A minibinder at the surface of a bacterial ATP-binding cassette domain

The surface this binder covers is made largely of strands, bordered by loops and helices, with greasy side chains interspersed among a few charged ones. It belongs to a bacterial ATP-binding cassette domain-containing protein. The binder has 63 residues, forming a strand and two helices.

Target sequence: MSSPQQVRQNIGFISNSTGIYEKLTPIEMVEYFGKLYGMSKERIAQRTEEIFSLLEMKDFAYTLNSKLSSGMRQKVSIARTIVHDPPVLIFDEPTVSLDIFVAKTVVDFIALCREQKKCILLSTHIMSEAEKLCDRIAILHKGKILVMGTLEELKEKTGKANLESIFFSIVGEKNL

Starting binder sequence: MSRRPRRAIFIVAGPDESEEEHRRHFAAAAVVIAKSDDDENARIIAEFGRAMLEYYDEKRRRR

Folding the sequences together gives this model.
């Protein structure tokens, strides 16, 4: 699953452990993956410009990946994963361990993908991210989906005003 | 044509688990969530979830 040849044309999968090639620069890595997906040079250049602008990557586009902060490395991981413009995006804790400014950039990027009608599966422990980005919410706890529905449906079922309160109502009572 | 607009499908992950446990639980949840829809994107998500489950189940057996 870590090999570029194992990545499906229709999926972009992003996690905090998605690897990057330490000896490439961000732009080299995105171009490498673009070529693996069979993209033309012109299309790769167009996508690179769009993505690097949206993720604020221009200042380090030519810096060796081994020299990047964890936040910058997460941006590179996202960029190389989406260069081929997949219709399905899967984000597994995409902002964990990021400073709030990098996290905001990532969240805003996901929101834009949502506006572009991408199908998004997102996991997060940060309730404000889920409230901002979610159409439907499933609460997963110890491998089980305890509830699923829209935020409004969950509010009705629990009588709570927000997702954090809903979460503690469903989960926290059993574990506190 | 009677196609419903595509929607973002989101999951709020639970508390601390090992990275492997988390990934396996996320993959299993992806399969379950995908069953609630009947379109191409749901099929793609289900395939992802099953592939990840196979990967982590194989990794466990090697321990």
């Amino acid at each position: 699953m870590s090999s570029p040849q194992q990545v499906r044309q229709n999926i972009g999968f992003i996690s905090n452990s998605t690897g990057i090639y330490e000896k490439l620069t961000p732009i080299e890595m995105v171009e490498y993956f673009g070529k693996l997906y069979g993209m033309s040079k012109e299309r790769i250049a167009q996508r690179t410009e769009e993505i690097f602008s949206l993720l604020e990557m221009k200042d380090f586009a030519y810096t060796l990946n081994s020299k990047l902060s964890s936040g910058m490395r997460q941006k590179v991981s996202i960029a190389r994963t989406i260069v081929h413009d997949p219709p399905v995006l899967i984000f597994d804790e995409p902002t964990v361990s990021l400073d709030i400014f990098v996290a905001k950039t990532v969240v805003d990027f996901i929101a834009l993908c949502r506006e572009q009608k991408k199908c998004i599966l997102l996991s997060t422990h940060i309730m404000s991210e889920a409230e901002k980005l979610c159409d439907r919410i499933a609460i997963l706890h110890k491998g089980k989906i305890l509830v699923m529905g829209t935020l409004e449906e969950l509010k009705e079922k629990t009588g709570k005003a927000n997702l954090e309160s809903i979460f503690f109502s469903i989960v926290g009572e059993k574990n506190l | 044509m009677s196609r419903r607009p595509r929607r973002a499908i989101f999951i709020v992950a639970g508390p601390d688990e090992s990275e492997e446990e988390h990934r396996r639980h996320f993959a299993a949840a992806a399969v379950v969530i995908a069953k609630s829809d009947d379109d191409e994107n749901a099929r793609i998500i289900a395939e992802f979830g099953r592939a990840m489950l196979e990967y982590y189940d194989e990794k466990r057996r090697r321990r």

At the outset, the binder's F26 rests on the target's I90, D92, L121 and S123, while its F48 covers the target's I11, F13 and I90. All structures and outcomes here come from a prediction model, not from measurement. Each variant is built on the best design so far, called the reference, and compared with it.

The first variant, P to S at position 5, comes out level with the reference in the prediction. Neither residue keeps a lasting contact with the target, so trading this loop's rigid proline for a flexible serine seems to matter little here. The starting design remains the reference.

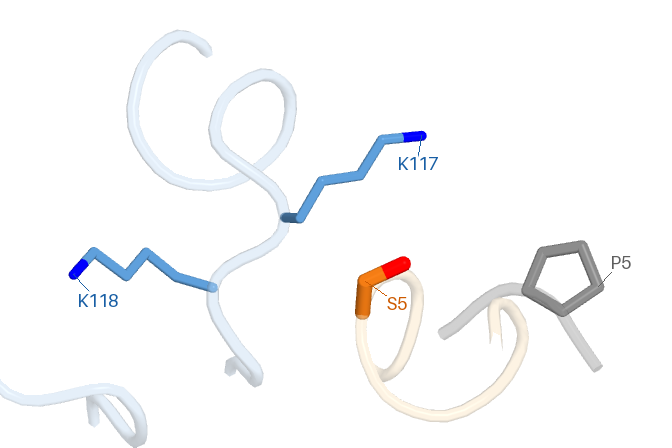
P to S at position 5 near the target's K117 and K118, with the old side chain gray, the new one orange and target residues blue. The close-ups each come from a single predicted structure, whose polar contacts are dashed; a bond that most other predictions lack is treated as absent in the text.

With F to D at position 10, the prediction again shows no real change. This strand residue keeps its backbone hydrogen bond to the target's A138, and the aspartate also touches the target's A130. A backbone bond does not need a particular side chain, which may explain why so drastic a swap is tolerated. It is not kept.

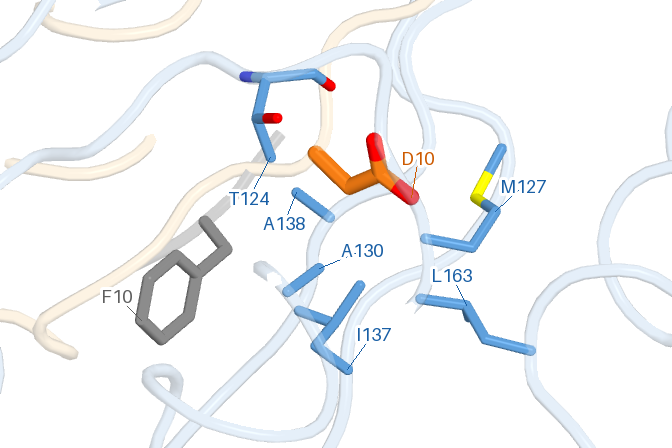
F to D at position 10, with the target's M127, A130 and A138.

Combining I to M at position 11 with F to L at position 26 puts the design behind in the prediction. On the strand, methionine settles against the target's L140, which isoleucine only grazed. In the first helix, leucine retains the target's D92 but loses I90, L121 and S123. Giving up the ring's broad coverage is the likelier cost, although the mutations are not tested separately. Both are dropped.

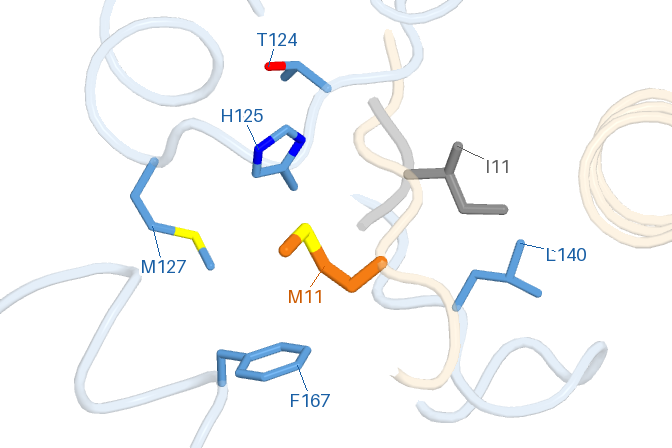
I to M at position 11, with the target's T124, H125 and L140.

The variant carrying V to I at position 12 and F to W at position 26 comes out far behind in the prediction. The model cannot place this binder reliably, so there are no new contacts to read. The binder's V12 only skimmed the target's T124 and L140, whereas F26 was well surrounded. Tryptophan may be too bulky for that site, but either mutation could be responsible, and neither is kept.

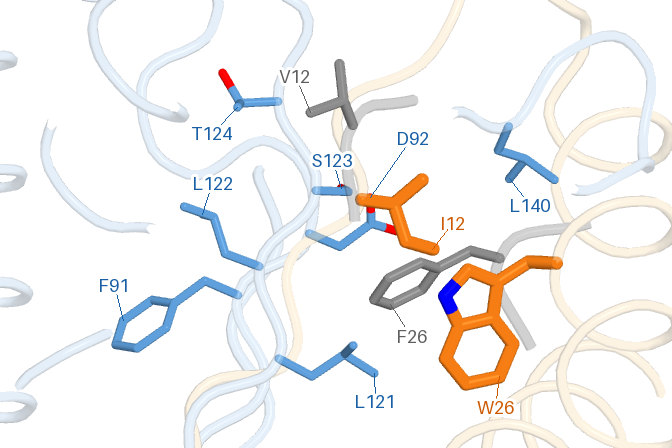
F to W at position 26 and V to I at position 12, laid onto the earlier pose, with the target's D92, L121, S123 and L140.

I to W at position 11 ends up even with the reference in the prediction. Tryptophan leans on the target's L140 and makes a backbone hydrogen bond to T124. The pose shifts, and the binder's R7 gains a backbone bond to the target's I120, but its R6 comes close to the target's R114. Repulsion between those positive charges may offset the gains. The reference is unchanged.

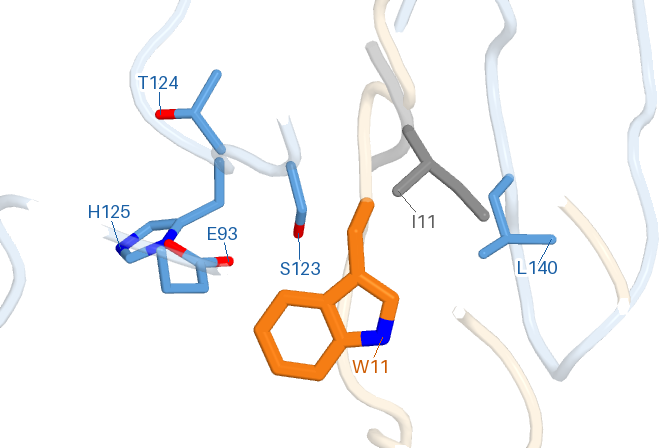
I to W at position 11, with the target's S123, T124 and L140.

V to E at position 32 comes out ahead in the prediction. Both side chains lie against the target's I145 from the first helix, and no new salt bridge appears, so the contacts do not explain the gain. Glutamate generally suits a helix better than valine does, which could contribute. This variant becomes the reference.

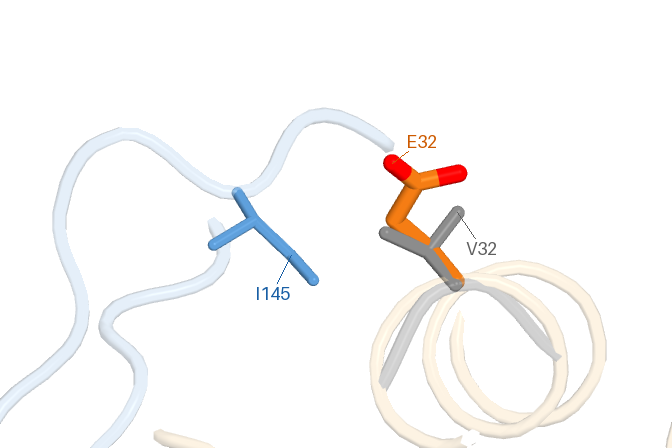
V to E at position 32, beside the target's I145.

Next come R to F at position 6 and R to W at position 7, and together they move ahead in the prediction. The binder's R6 hardly reached the target, but phenylalanine nestles among the target's R114, I120, L133, C134 and D135 and makes a backbone bond to R136. Tryptophan keeps position 7's backbone bond to the target's I120, adds one to L122, and trades contact with K117 for R136, I137 and M148.

The neighboring A8 of the binder also gains a backbone bond to the target's A138. Aromatic rings plausibly suit this partly greasy, arginine-flanked site better than more positive charge does, helping the strand pair along the target. The credit belongs to the pair, and both enter the reference.

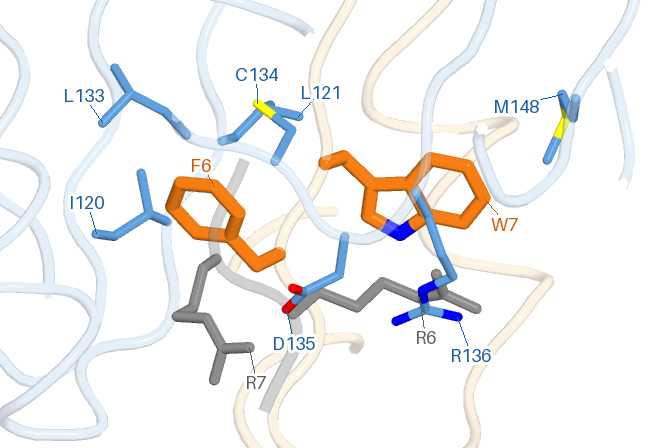
R to F at position 6 and R to W at position 7, with the target's I120, L133, C134, R136 and M148.

For A to M at position 51, the predicted result is a tie. Alanine in the second helix had no lasting partner, while the longer methionine reaches the target's P4 and V7. Extra contact at this margin apparently adds little, and alanine stays.

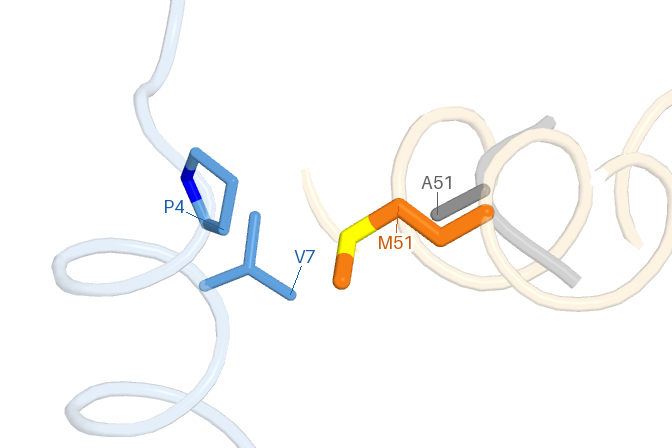
A to M at position 51, with the target's P4 and V7.

A to V at position 8 also draws level in the prediction. Valine preserves the backbone bonds to the target's R136 and A138 and the contacts with A130 and C134, adding L122 and L133. The site seems to have room for a slightly larger hydrophobic group without rewarding it, so the reference stands.

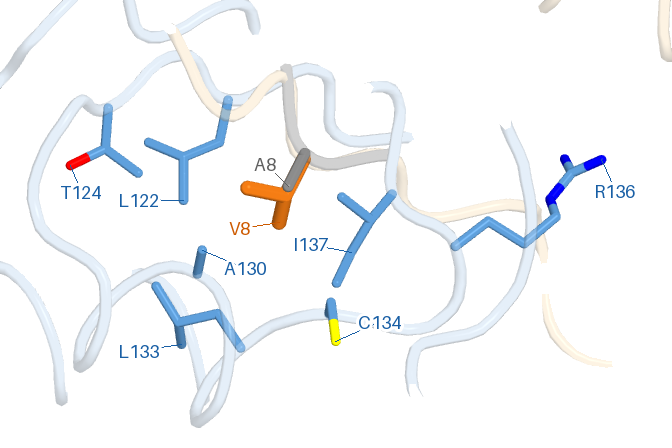
A to V at position 8, with the target's L122, A130, L133 and C134.

Changing F to Q at position 6 leaves the design neither ahead nor behind in the prediction. Glutamine gives up the ring's contacts and its backbone bond, only brushing the target's R136. Elsewhere, the binder's R23 gains a hydrogen bond to the target's S17, and its V12 loses one to H141. The phenylalanine thus looks dispensable, suggesting that the earlier gain owed more to W7 or to removing the arginines. F6 stays in the reference.

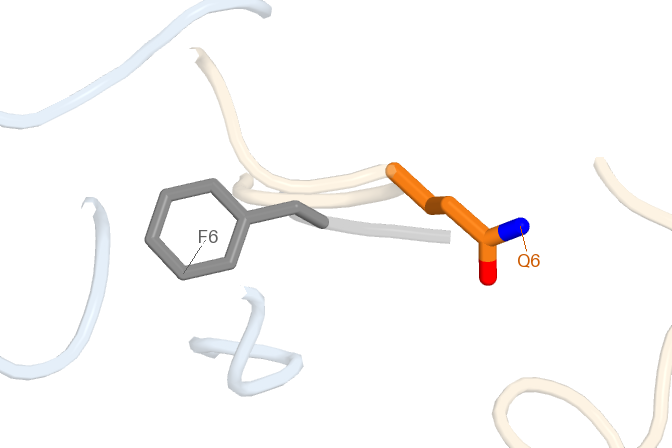
F to Q at position 6, with no target residue close enough to be drawn.

Pairing I to V at position 11 with E to L at position 47 makes no appreciable difference in the prediction. Valine keeps the backbone bond to the target's T124 and now rests on that residue instead of S123 and L140. In the second helix, leucine finds the target's V7, where glutamate had no consistent contact. The effects may be small or may cancel, and neither mutation is adopted.

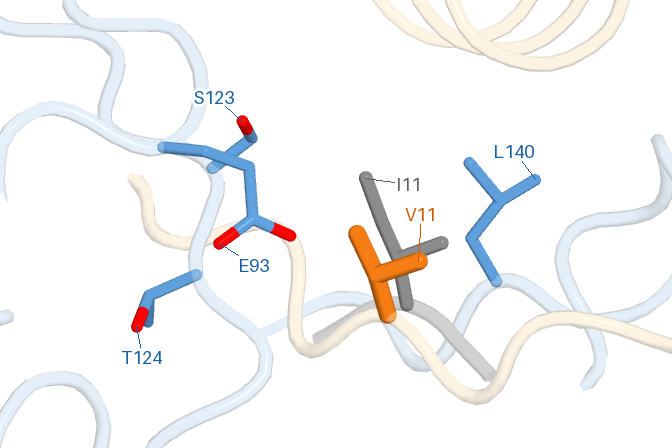
I to V at position 11, with the target's S123, T124 and L140.

P to V at position 5 matches the reference in the prediction. By now the binder's proline lies against the target's R136, and valine does the same. One compact nonpolar residue seems to stand in for another, and proline is retained.

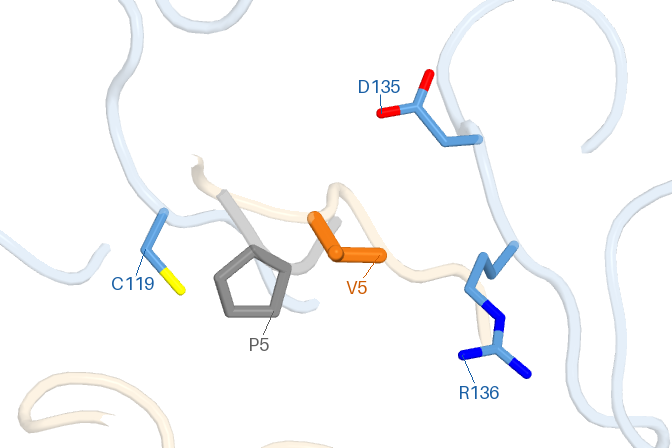
P to V at position 5, with the target's C119, D135 and R136.

The prediction puts R to L at position 23 on a par with the reference. From the first helix, arginine lay against the target's F13 and formed a salt bridge with D92, while leucine scarcely reaches either. The bridge appears to be inessential, perhaps because water competes for both charges. The mutation is set aside.

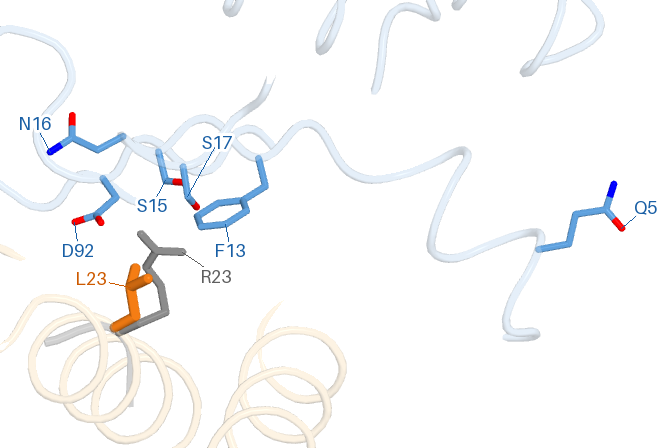
R to L at position 23, with the target's F13, S17 and D92.

A variant with P to S at position 5 and R to K at position 23 comes out ahead in the prediction. Serine leaves the target's R136 for C119 and makes a backbone bond to I120, while the binder's R4 takes up contact with R136, including a hydrogen bond. Lysine keeps the salt bridge to the target's D92 and exchanges contact with F13 for a hydrogen bond to S15.

Unlike proline, serine has a backbone NH to donate, which may help extend the strand pairing. It made no difference in the starting design, but that strand has since changed, so neither mutation can be singled out. Both join the reference.

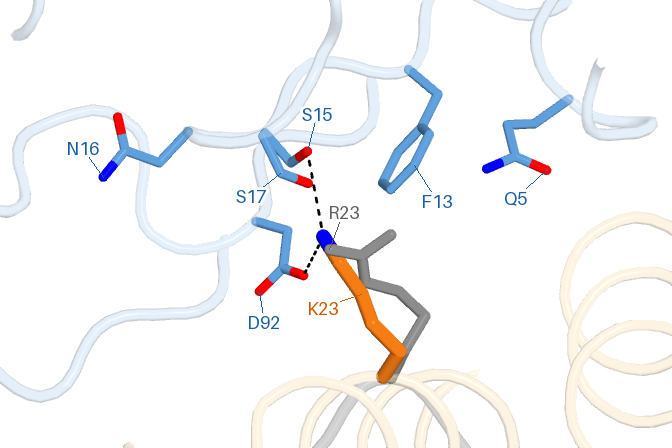
R to K at position 23, with the target's F13, S15 and D92.

A to V at position 8 together with N to D at position 41 finishes level in the prediction. Valine again adds the target's L122 and L133. In the second helix, aspartate keeps the target's C119 but loses V88, and the binder's R4 moves from the target's R136 toward P87, K117 and K118. These exchanges bring no evident net benefit and are not kept.

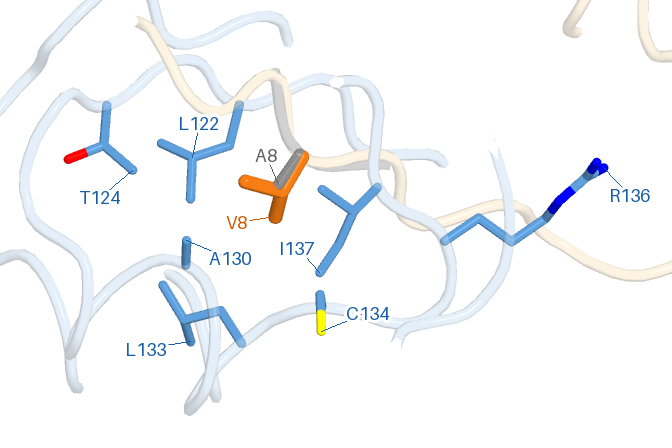
A to V at position 8, with the target's L122, A130, L133 and R136.

With A to S at position 29 and N to H at position 41, the design falls behind in the prediction. Serine in the first helix keeps the target's I145 but loses L140, while histidine touches the target's V88 and C119 just as asparagine did. Some strand contacts also slip, including the binder's F10 with the target's A130. A hydroxyl facing greasy residues is a plausible cause, though histidine may share the blame. The reference holds.

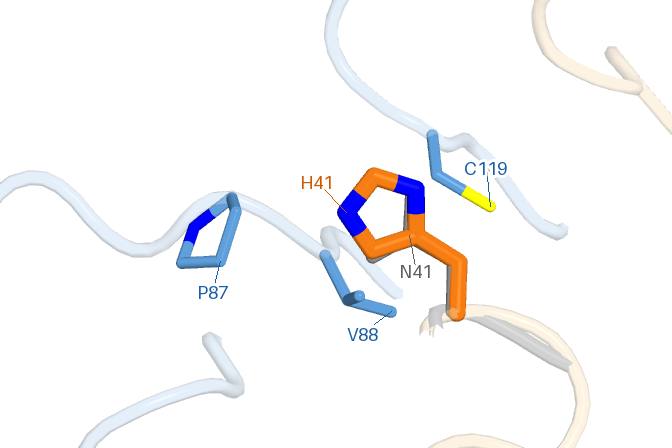
N to H at position 41, with the target's P87, V88 and C119.

Making A to V at position 8 alongside I to L at position 44 yields another predicted tie. Valine adds the same neighbors as before, and leucine in the second helix covers the target's N10, I11 and V88 as isoleucine did. The binder's R4 loses contact with the target's R136, at no apparent net cost. Neither mutation is carried forward.

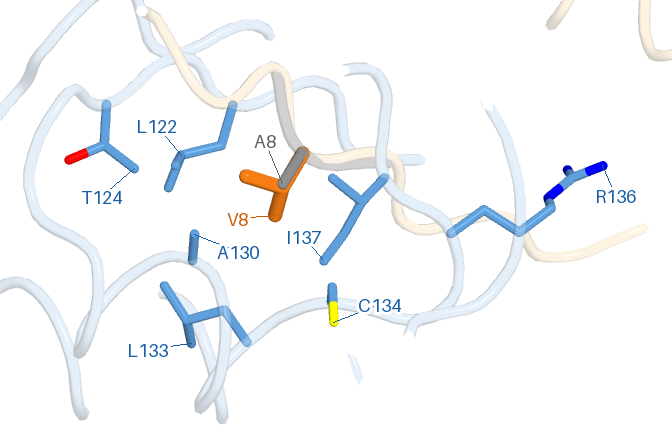
A to V at position 8, with the target's L122, L133, C134 and R136.

The best design overall is the reference carrying S5, F6, W7, K23 and E32. It comes out far ahead of the start in the prediction, with a confidently modelled interface.

Final binder sequence: MSRRSFWAIFIVAGPDESEEEHKRHFAAAAVEIAKSDDDENARIIAEFGRAMLEYYDEKRRRR

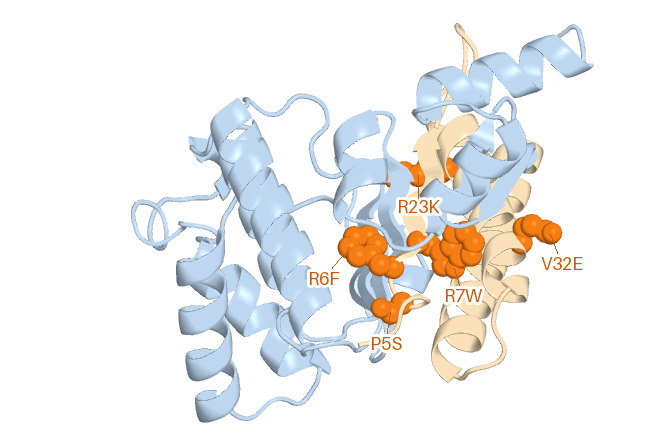
The final complex, with the target pale blue, the binder pale orange and the side chains that differ from the start as orange spheres.

The predictions favor a binder whose positions 5 to 12 form backbone bonds with the target's I120 to T124 on one side and D135 to H141 on the other. They favor replacing the arginines at binder positions 6 and 7, with tryptophan at 7 and either phenylalanine or glutamine at 6. Position 8 accepts alanine or valine, and position 11 tolerates hydrophobic residues of different sizes.

On the binder's helices, the favored choices are phenylalanine at 26 over the target's I90 and L121, alanine at 29 against L140 and I145, and glutamate at 32. Lysine at 23 accompanies serine at 5, although its salt bridge looks optional. Binder position 44 takes isoleucine or leucine, and the untested I45, F48 and M52 complete the hydrophobic cover. Resizing F26 or making position 29 polar is best avoided, bearing in mind that those changes were only tried in pairs. Adding greasy contacts at the margins, as at position 51, brings no predicted advantage.